The target was the EexN family lipoprotein of Serratia fonticola.

Target sequence: MKLKVMLLIISSILISGCGEEEVKSKQWWIEHPEETVNKYLECKKSGKDTPNCRNISDASIHLSKIHEPMKRIAKEEADKIKKDRGL

Starting nanobody, numbered sequentially along the chain: QVQLVESGGGLVQPRGSLRLSCAASGFTFPPSYVSWYRQAPGKEREMVSTIFTANGYTNYSDSVKGRFTISRDNAKNTVYLHMNSLKPEDTAVYYCNAYNEDDDPWGQGTQVTVSS

Modelled complex:
Amino acid sequence: MKLKVMLLIISSILISGCGEEEVKSKQWWIEHPEETVNKYLECKKSGKDTPNCRNISDASIHLSKIHEPMKRIAKEEADKIKKDRGL
Amino acid sequence: QVQLVESGGGLVQPRGSLRLSCAASGFTFPPSYVSWYRQAPGKEREMVSTIFTANGYTNYSDSVKGRFTISRDNAKNTVYLHMNSLKPEDTAVYYCNAYNEDDDPWGQGTQVTVSS
Repeated sequence: MKLKVMLLIISSILISGCGEEEVKSKQWWIEHPEETVNKYLECKKSGKDTPNCRNISDASIHLSKIHEPMKRIAKEEADKIKKDRGL
Repeated sequence: QVQLVESGGGLVQPRGSLRLSCAASGFTFPPSYVSWYRQAPGKEREMVSTIFTANGYTNYSDSVKGRFTISRDNAKNTVYLHMNSLKPEDTAVYYCNAYNEDDDPWGQGTQVTVSS
């Protein structure tokens, strides 16, 4: 009884230590291109499927047309896919 | 309802300067960003520069970085493209584009010609 309660408390403390990131809309990410680039790279590295990472992915398509850092990332990703498949 | 009007194009000598204006009207609130594009004969339209409203971030294509400056005057609802050190390869029709969730208008374009 006591030990199980202590384990649950420890688990709760460990979980409460994770930061819940506020979910921002696709439109918000389009309007904040530098944050979008940084978080895009984090999402790609982590492989996490979160609401923000989905919204960032959608925003990145839009930004790749008008924001040079995102355009460069998109081209590098496309070039890598071609090499992995066609070479 | 939302309209963009470009002006300031013309004929200029190499290494000359020109200022383009993109005057906006009919927006309910400021657009998320304003971009300048250009299209030379026989080429695809390409992004030149973008200014974002929320944080004022600007970015430039590699071909114009260091020579062109984008700026915004919110009181006049106008975005400018200051073009310096102009080259014959800068010859194109220049278009402005604005974006928010409801509207994505384009101007009709203004011709910039840099003599060779």

All structures and effects on binding described here were predicted by computer, and none was measured.

Round 1 changed the binder's Tyr57 to Arg in CDR2, and predicted affinity decreased. The tyrosine had rested against target Glu34. Arginine might have paired with that acid, but the model found no reliable placement for the variant, which suggested that a broad ring served better here than a flexible, charged chain. The starting design remained the template, the best design so far and the basis for the next substitution.

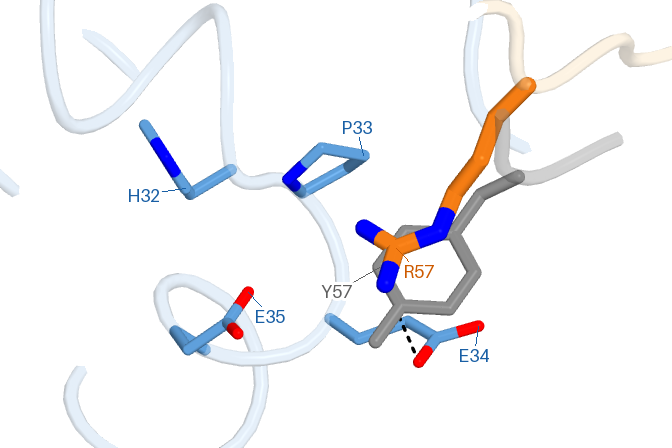
Tyr57 to Arg near target His32, Pro33, Glu34 and Glu35, with the old side chain gray, the new one orange and target residues blue. Each close-up shows one of several predicted models, with close polar atoms joined by dashes; the text counts only contacts that most of the models share.

In round 2, Thr50 to Leu in CDR2 was predicted to destabilize the complex severely. The binder's threonine had both touched target Ile66 and hydrogen-bonded to its backbone. Leucine is larger and has no hydroxyl, so it probably crowded the site while giving up the bond. No dependable pose emerged.

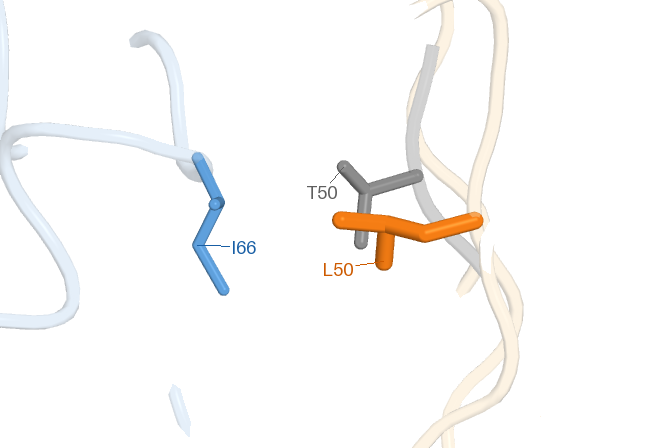
Thr50 to Leu beside target Ile66.

Round 3 tried Asn59 to Phe, also in CDR2, and the variant was less likely to bind, by the model. The asparagine had lain against target His67 and hydrogen-bonded to the backbone of Ile66 and Glu68. A phenyl ring cannot make such bonds, a plausible reason why the binder could not be placed with confidence.

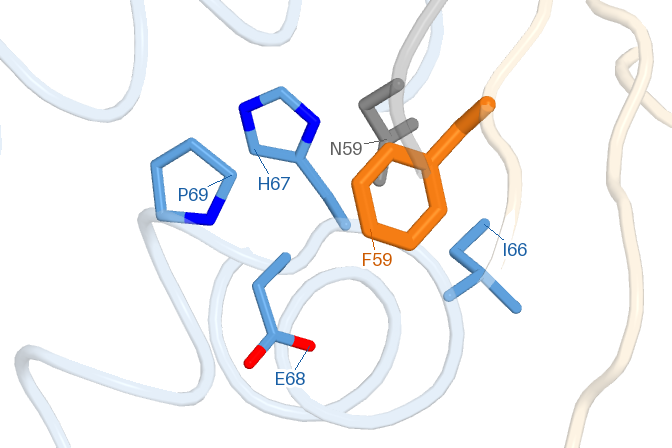
Asn59 to Phe beside target Ile66, His67, Glu68 and Pro69.

Round 4 combined Phe29 to Thr in CDR1, Asn55 to Asp in CDR2 and Asp103 to Asn in CDR3, and predicted affinity fell sharply. None of these binder residues had been in steady contact with the target, and the variant's pose was uncertain. The contacts offered no explanation, though altered loop shapes were a possibility.

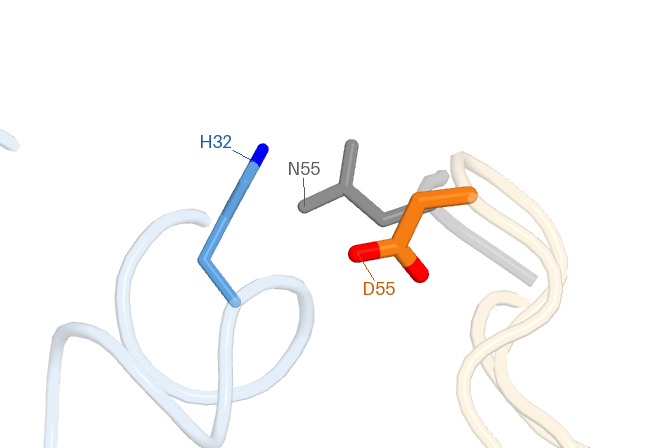
Asn55 to Asp near target His32, with the variant laid onto the template's pose.

Tyr99 to His, the CDR3 substitution of round 5, was predicted to destabilize the complex. The binder's tyrosine had hydrogen-bonded to target Gln27 and leaned on Ile30 and His62. Histidine offers a shorter, more polar ring that may have fitted this patch poorly, but there was no trustworthy pose in which to check.

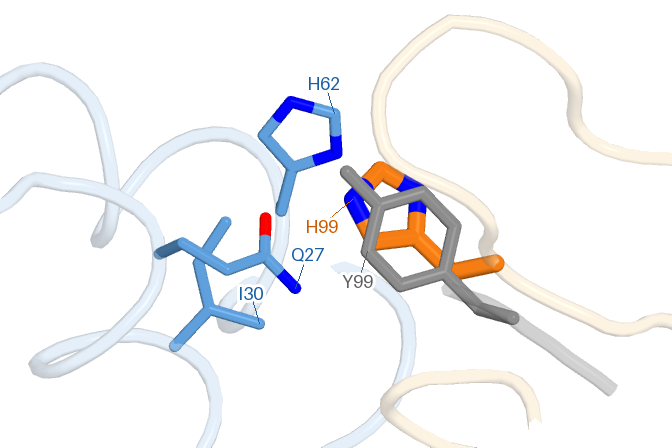
Tyr99 to His among target Gln27, Ile30 and His62.

Round 6 made Ser32 to Asn, Phe52 to Val and Glu101 to Asp together, and predicted affinity decreased. In the template, Ser32 of CDR1 hydrogen-bonded to target Gln27 and Glu31, Phe52 covered target Pro33, Leu63 and Ile66, and Glu101 touched target Gln27. Valine would cover less of that hydrophobic patch, but with no settled pose and three simultaneous changes, the cause stayed open. The template was still the starting design.

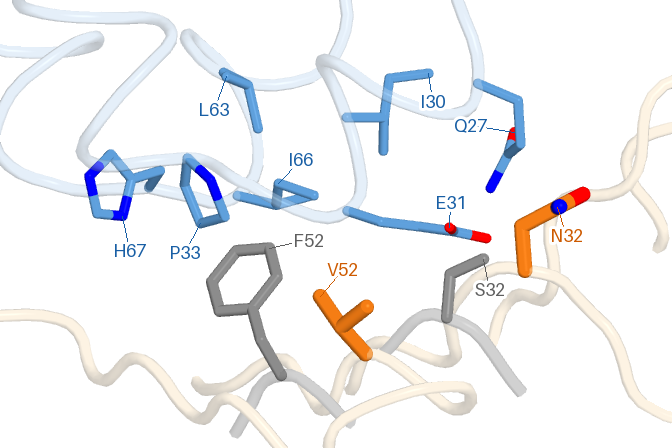
Phe52 to Val and Ser32 to Asn, with target residues including Gln27, Glu31, Pro33, Leu63 and Ile66.

In round 7, Tyr99 to Thr left predicted affinity about the same. Threonine made no steady contact in place of the tyrosine's with target Gln27, Ile30 and His62. The binder's Met47 also lost touch with target Glu68, and its Glu101 with target Gln27. The ring thus seemed dispensable, so the histidine result was hard to attribute simply to lost tyrosine contacts. The substitution was not kept.

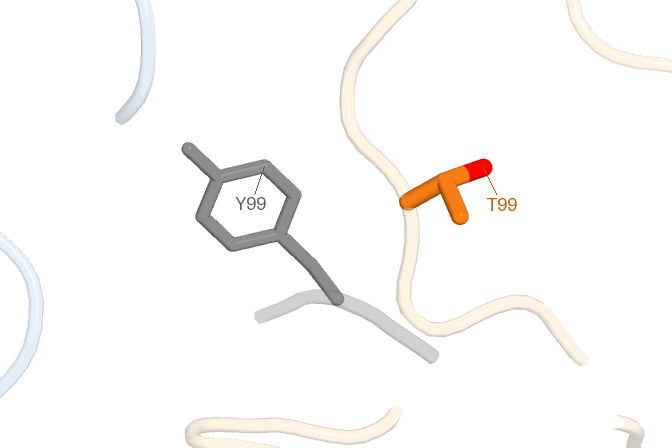
Tyr99 to Thr, with the old binder laid onto the new pose and no target residue close enough to draw.

Round 8 changed Tyr33 to Phe in CDR1, making the binder far less likely to bind, by the model. The tyrosine had nestled against target Ile30, His62 and Ile66 and hydrogen-bonded to His62. Phenylalanine lacks only the hydroxyl, yet no reliable pose remained. This pointed to the hydroxyl as important, perhaps because its bond fixed the ring's position on the helical surface.

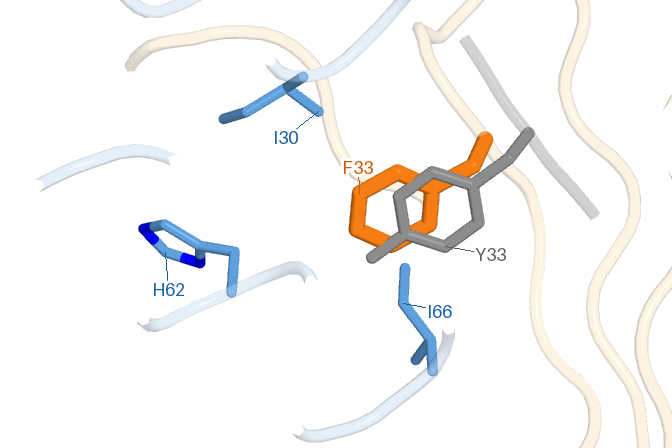
Tyr33 to Phe among target Ile30, His62 and Ile66.

With Asn59 to Val in round 9, predicted affinity dropped steeply, and the model could not settle on a pose. Valine is close to asparagine in size but, like phenylalanine, has no side-chain group to bond with the backbone of target Ile66 and Glu68. Since both small and large nonpolar residues fared poorly, this binder position appeared to depend on polarity.

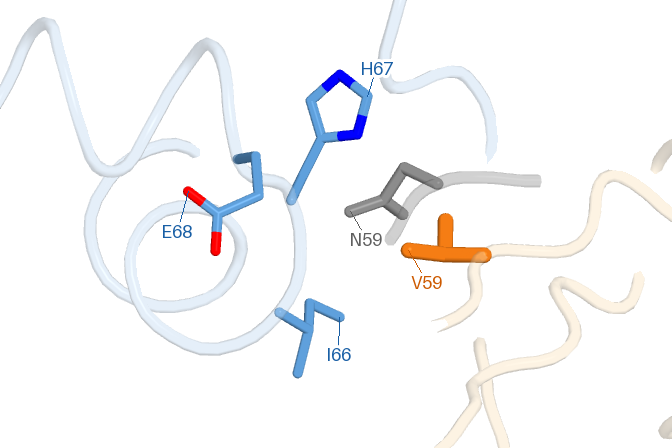
Asn59 to Val beside target Ile66, His67 and Glu68.

Round 10 changed Glu101 to Pro in CDR3, and predicted affinity increased greatly. Proline touched target Gln27, just as glutamate had. Elsewhere, the binder's Tyr57 gained a hydrogen bond to target His67, while its Tyr99 lost contact with target Ile30. Proline restricts the backbone and carries no charge, so it may have steadied the loop or eased repulsion near the target's acidic residues. This variant became the template.

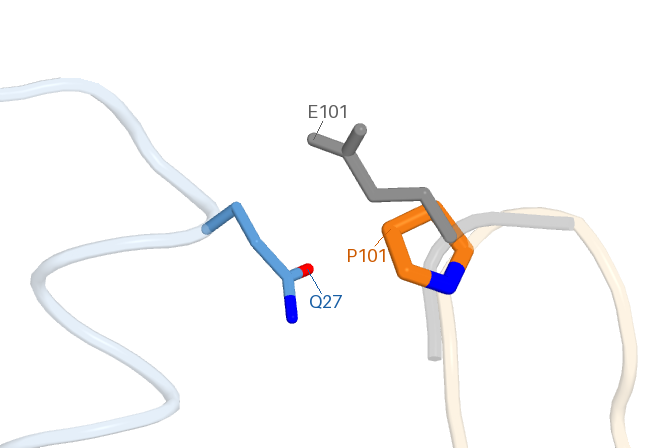
Glu101 to Pro beside target Gln27.

Round 11 combined Ser32 to Arg, Tyr33 to Leu and Thr50 to Leu, which was predicted to destabilize the complex strongly. The binder moved to a different pose, giving up these positions' hydrogen bonds to target Gln27, Glu31, His62 and Ile66. Its Arg32 formed a salt bridge with target Glu77 but sat near the like-charged Lys44, its Leu33 met target Ile81, and its Leu50 only grazed target Leu87. The new contacts evidently did not compensate.

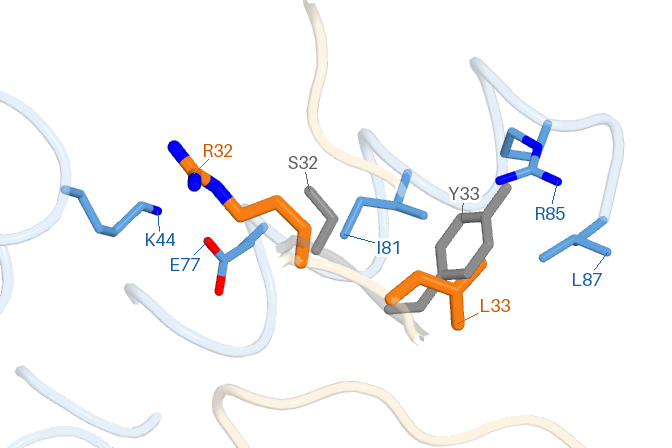
Ser32 to Arg and Tyr33 to Leu with target Lys44, Glu77, Ile81, Arg85 and Leu87, the old binder laid onto the new pose.

In round 12, Ser32 to Gln, Tyr57 to His and Tyr99 to Lys together lowered predicted affinity greatly. In the template, Ser32 bonded to target Gln27 and Glu31, Tyr57 lay along target Pro33, Glu34 and His67 while bonding to the last, and Tyr99 touched target His62. Each replacement altered the reach of its side chain, but none was isolated, and the variant had no credible pose.

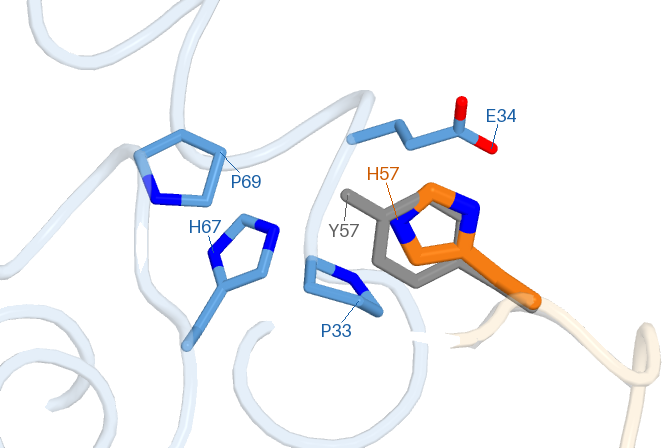
Tyr57 to His near target Pro33, Glu34, His67 and Pro69, with the variant laid onto the template's pose.

Round 13 brought Ser32 to Asp, Tyr57 to Glu and Pro101 to Gly, and the model judged binding far less likely. The pose changed: the binder's Asp32 and Glu57 formed salt bridges with target Lys44 and Lys82, respectively, and Gly101 had no steady partner. At the original site, the new acids would have faced target Glu31 and Glu34. Repulsion there, a looser CDR3, or both could have driven the move.

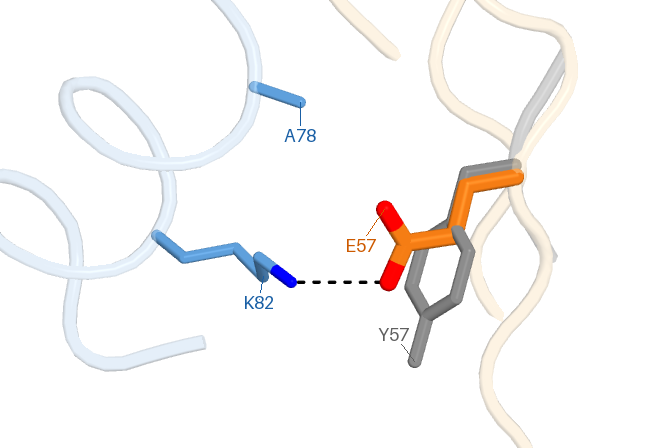
Tyr57 to Glu near target Ala78 and Lys82, with the old binder laid onto the new pose.

Round 14 joined Tyr33 to Ile, Ser35 to Gly and Tyr57 to Phe, with a large decrease in predicted affinity and no convincing pose. The binder's Ser35 had only brushed target Ile66, whereas the tyrosines had hydrogen-bonded to target His62 and His67. Both hydroxyls were now gone. This agreed with round 8, though it could not show what each substitution cost.

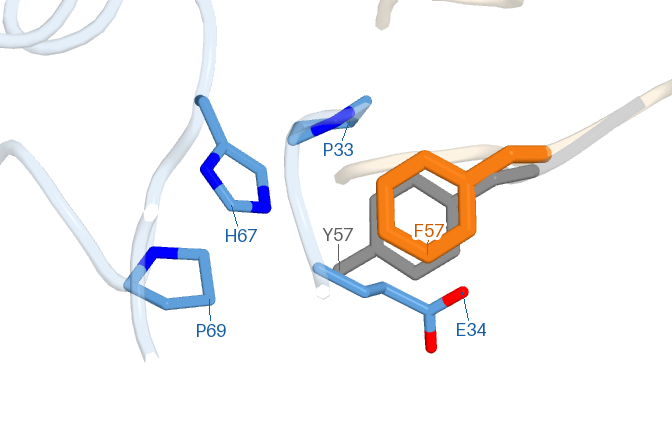
Tyr57 to Phe near target Pro33, Glu34, His67 and Pro69, with the variant laid onto the template's pose.

Pro31 to Ile in CDR1, tested in round 15, was predicted to destabilize the complex. Neither residue touched the target steadily, so the effect was presumably indirect. The binder's Tyr99 regained its hydrogen bond to target Gln27, but its Tyr57 lost the bond to target His67 and its Ala54 left target His32. A like-charge approach between binder Lys65 and target Arg72 also disappeared, without offsetting the losses.

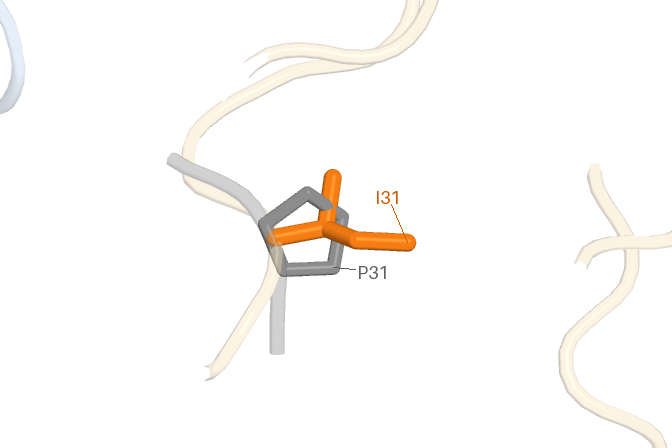
Pro31 to Ile, with no target residue close enough to draw.

Round 16 made Phe29 to Leu, Pro101 to Glu and Asp103 to Gly, and predicted affinity decreased sharply. Binder positions 29 and 103 stayed clear of the target, and Glu101 still touched target Gln27. The binder's Tyr99 recovered target Ile30, its Tyr57 lost the bond to target His67, and its Lys65 moved away from target Arg72. The tyrosine changes reversed those of round 10, making the loss of proline a likely, though not isolated, cause.

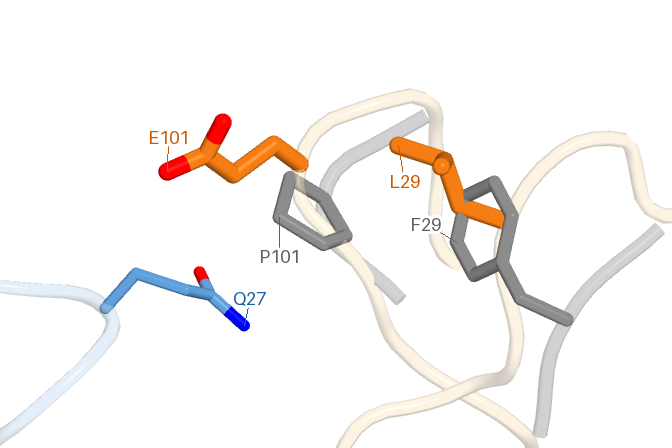
Pro101 to Glu and Phe29 to Leu, with target Gln27.

In round 17, Asp102 to Glu in CDR3 made no appreciable difference to predicted affinity. The substitution preserved the charge and lengthened the side chain by one carbon, and neither form had a steady partner on the target. The round 10 design stayed as the template.

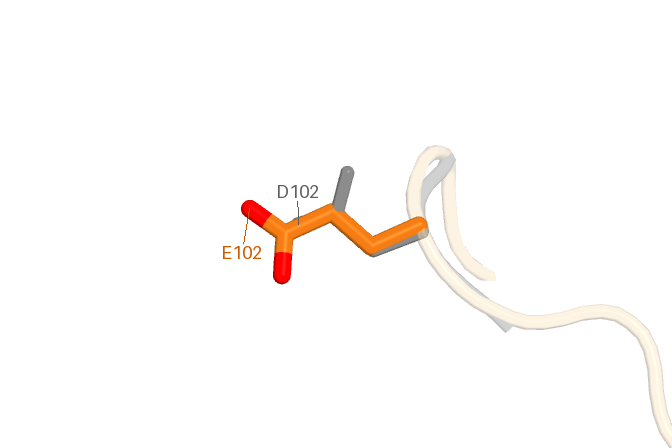
Asp102 to Glu, with no target residue close enough to draw.

Round 18 combined Phe29 to Leu, Pro31 to Ile and Asp102 to Glu, and was predicted to stabilize the complex. None of these binder positions contacted the target steadily, before or after. As in round 15, Tyr99 gained a hydrogen bond to target Gln27 and Ala54 left target His32, but this time Tyr57 kept its bond to target His67. Ile31 alone had been unfavorable, Glu102 alone neutral, and Leu29 was never tested alone. Perhaps the nearby CDR1 substitutions accommodated each other, but no single one could be credited. All three were carried into the new template.

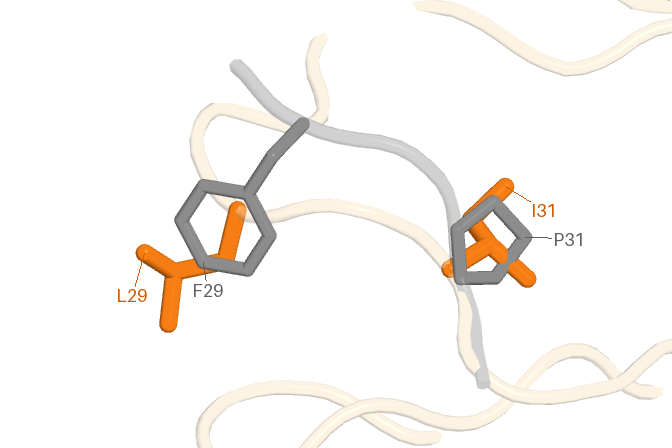
Phe29 to Leu and Pro31 to Ile, with no target residue close enough to draw.

Round 19 changed Ile31 to Tyr, and the variant was much less likely to bind, by the model. The binder's isoleucine had made no steady target contact, and the variant's pose was uncertain, so the contacts did not explain the drop. A bulky ring may have disturbed CDR1 next to Ser32 and Tyr33.

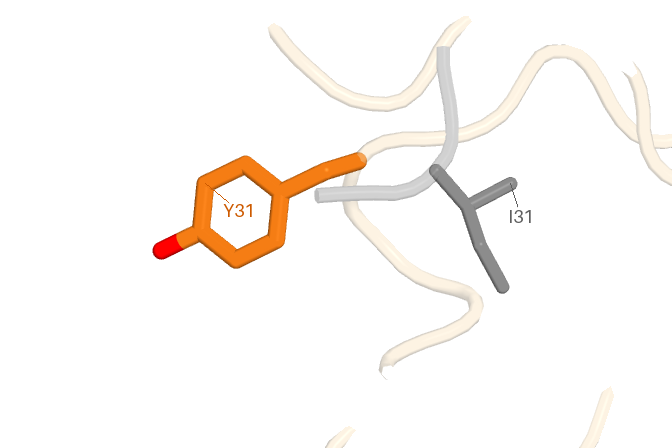
Ile31 to Tyr, with the variant laid onto the template's pose and no target residue close enough to draw.

The best design overall was that of round 18, carrying Phe29 to Leu, Pro31 to Ile, Glu101 to Pro and Asp102 to Glu. Its predicted affinity was far higher than that of the starting design, although the modelled interface was only moderately confident.

Final sequence: QVQLVESGGGLVQPRGSLRLSCAASGFTLPISYVSWYRQAPGKEREMVSTIFTANGYTNYSDSVKGRFTISRDNAKNTVYLHMNSLKPEDTAVYYCNAYNPEDDPWGQGTQVTVSS

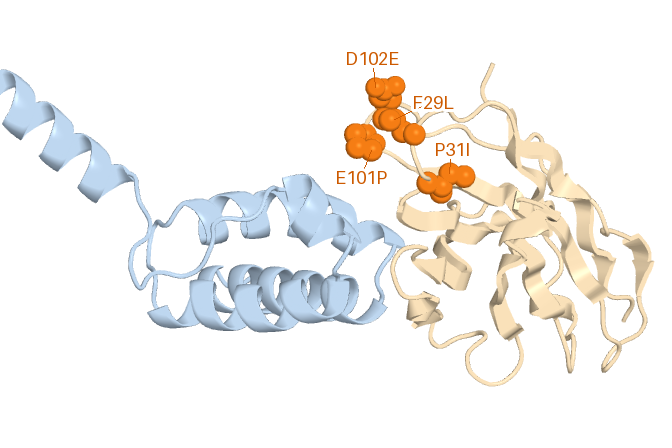
The whole final complex, with the target pale blue, the binder pale orange and side chains that differ from the start as orange spheres.

The predictions favored a binder that covered the target's largely helical surface from Gln27 to Glu34 and from His62 to Glu68, with hydrophobic contact around Ile66 and well-placed hydrogen bonds. The clearest preferences in the binder were tyrosine at 33, bonding to target His62, a small hydroxyl side chain at 50, bonding to the backbone of target Ile66, and a polar amide at 59, reaching the backbone of target Ile66 and Glu68. Tyrosine at 57 was preferred to arginine beside target Pro33, Glu34 and His67, and proline at 101 gave the only gain from a single substitution. Binder Ser32 against target Gln27 and Glu31, and binder Phe52 over target Pro33, Leu63 and Ile66, also looked worth keeping, though neither was varied alone.

Binder position 99 tolerated threonine but not histidine, and 102 accepted either acid. Isoleucine at 31 was favored only in company with Leu29 and Glu102. The predictions argued against nonpolar replacements at 33, 50 and 59, against tyrosine at 31, and against combinations that put charge at 32 or 57, whose new salt bridges came with a displaced binder and much lower predicted affinity.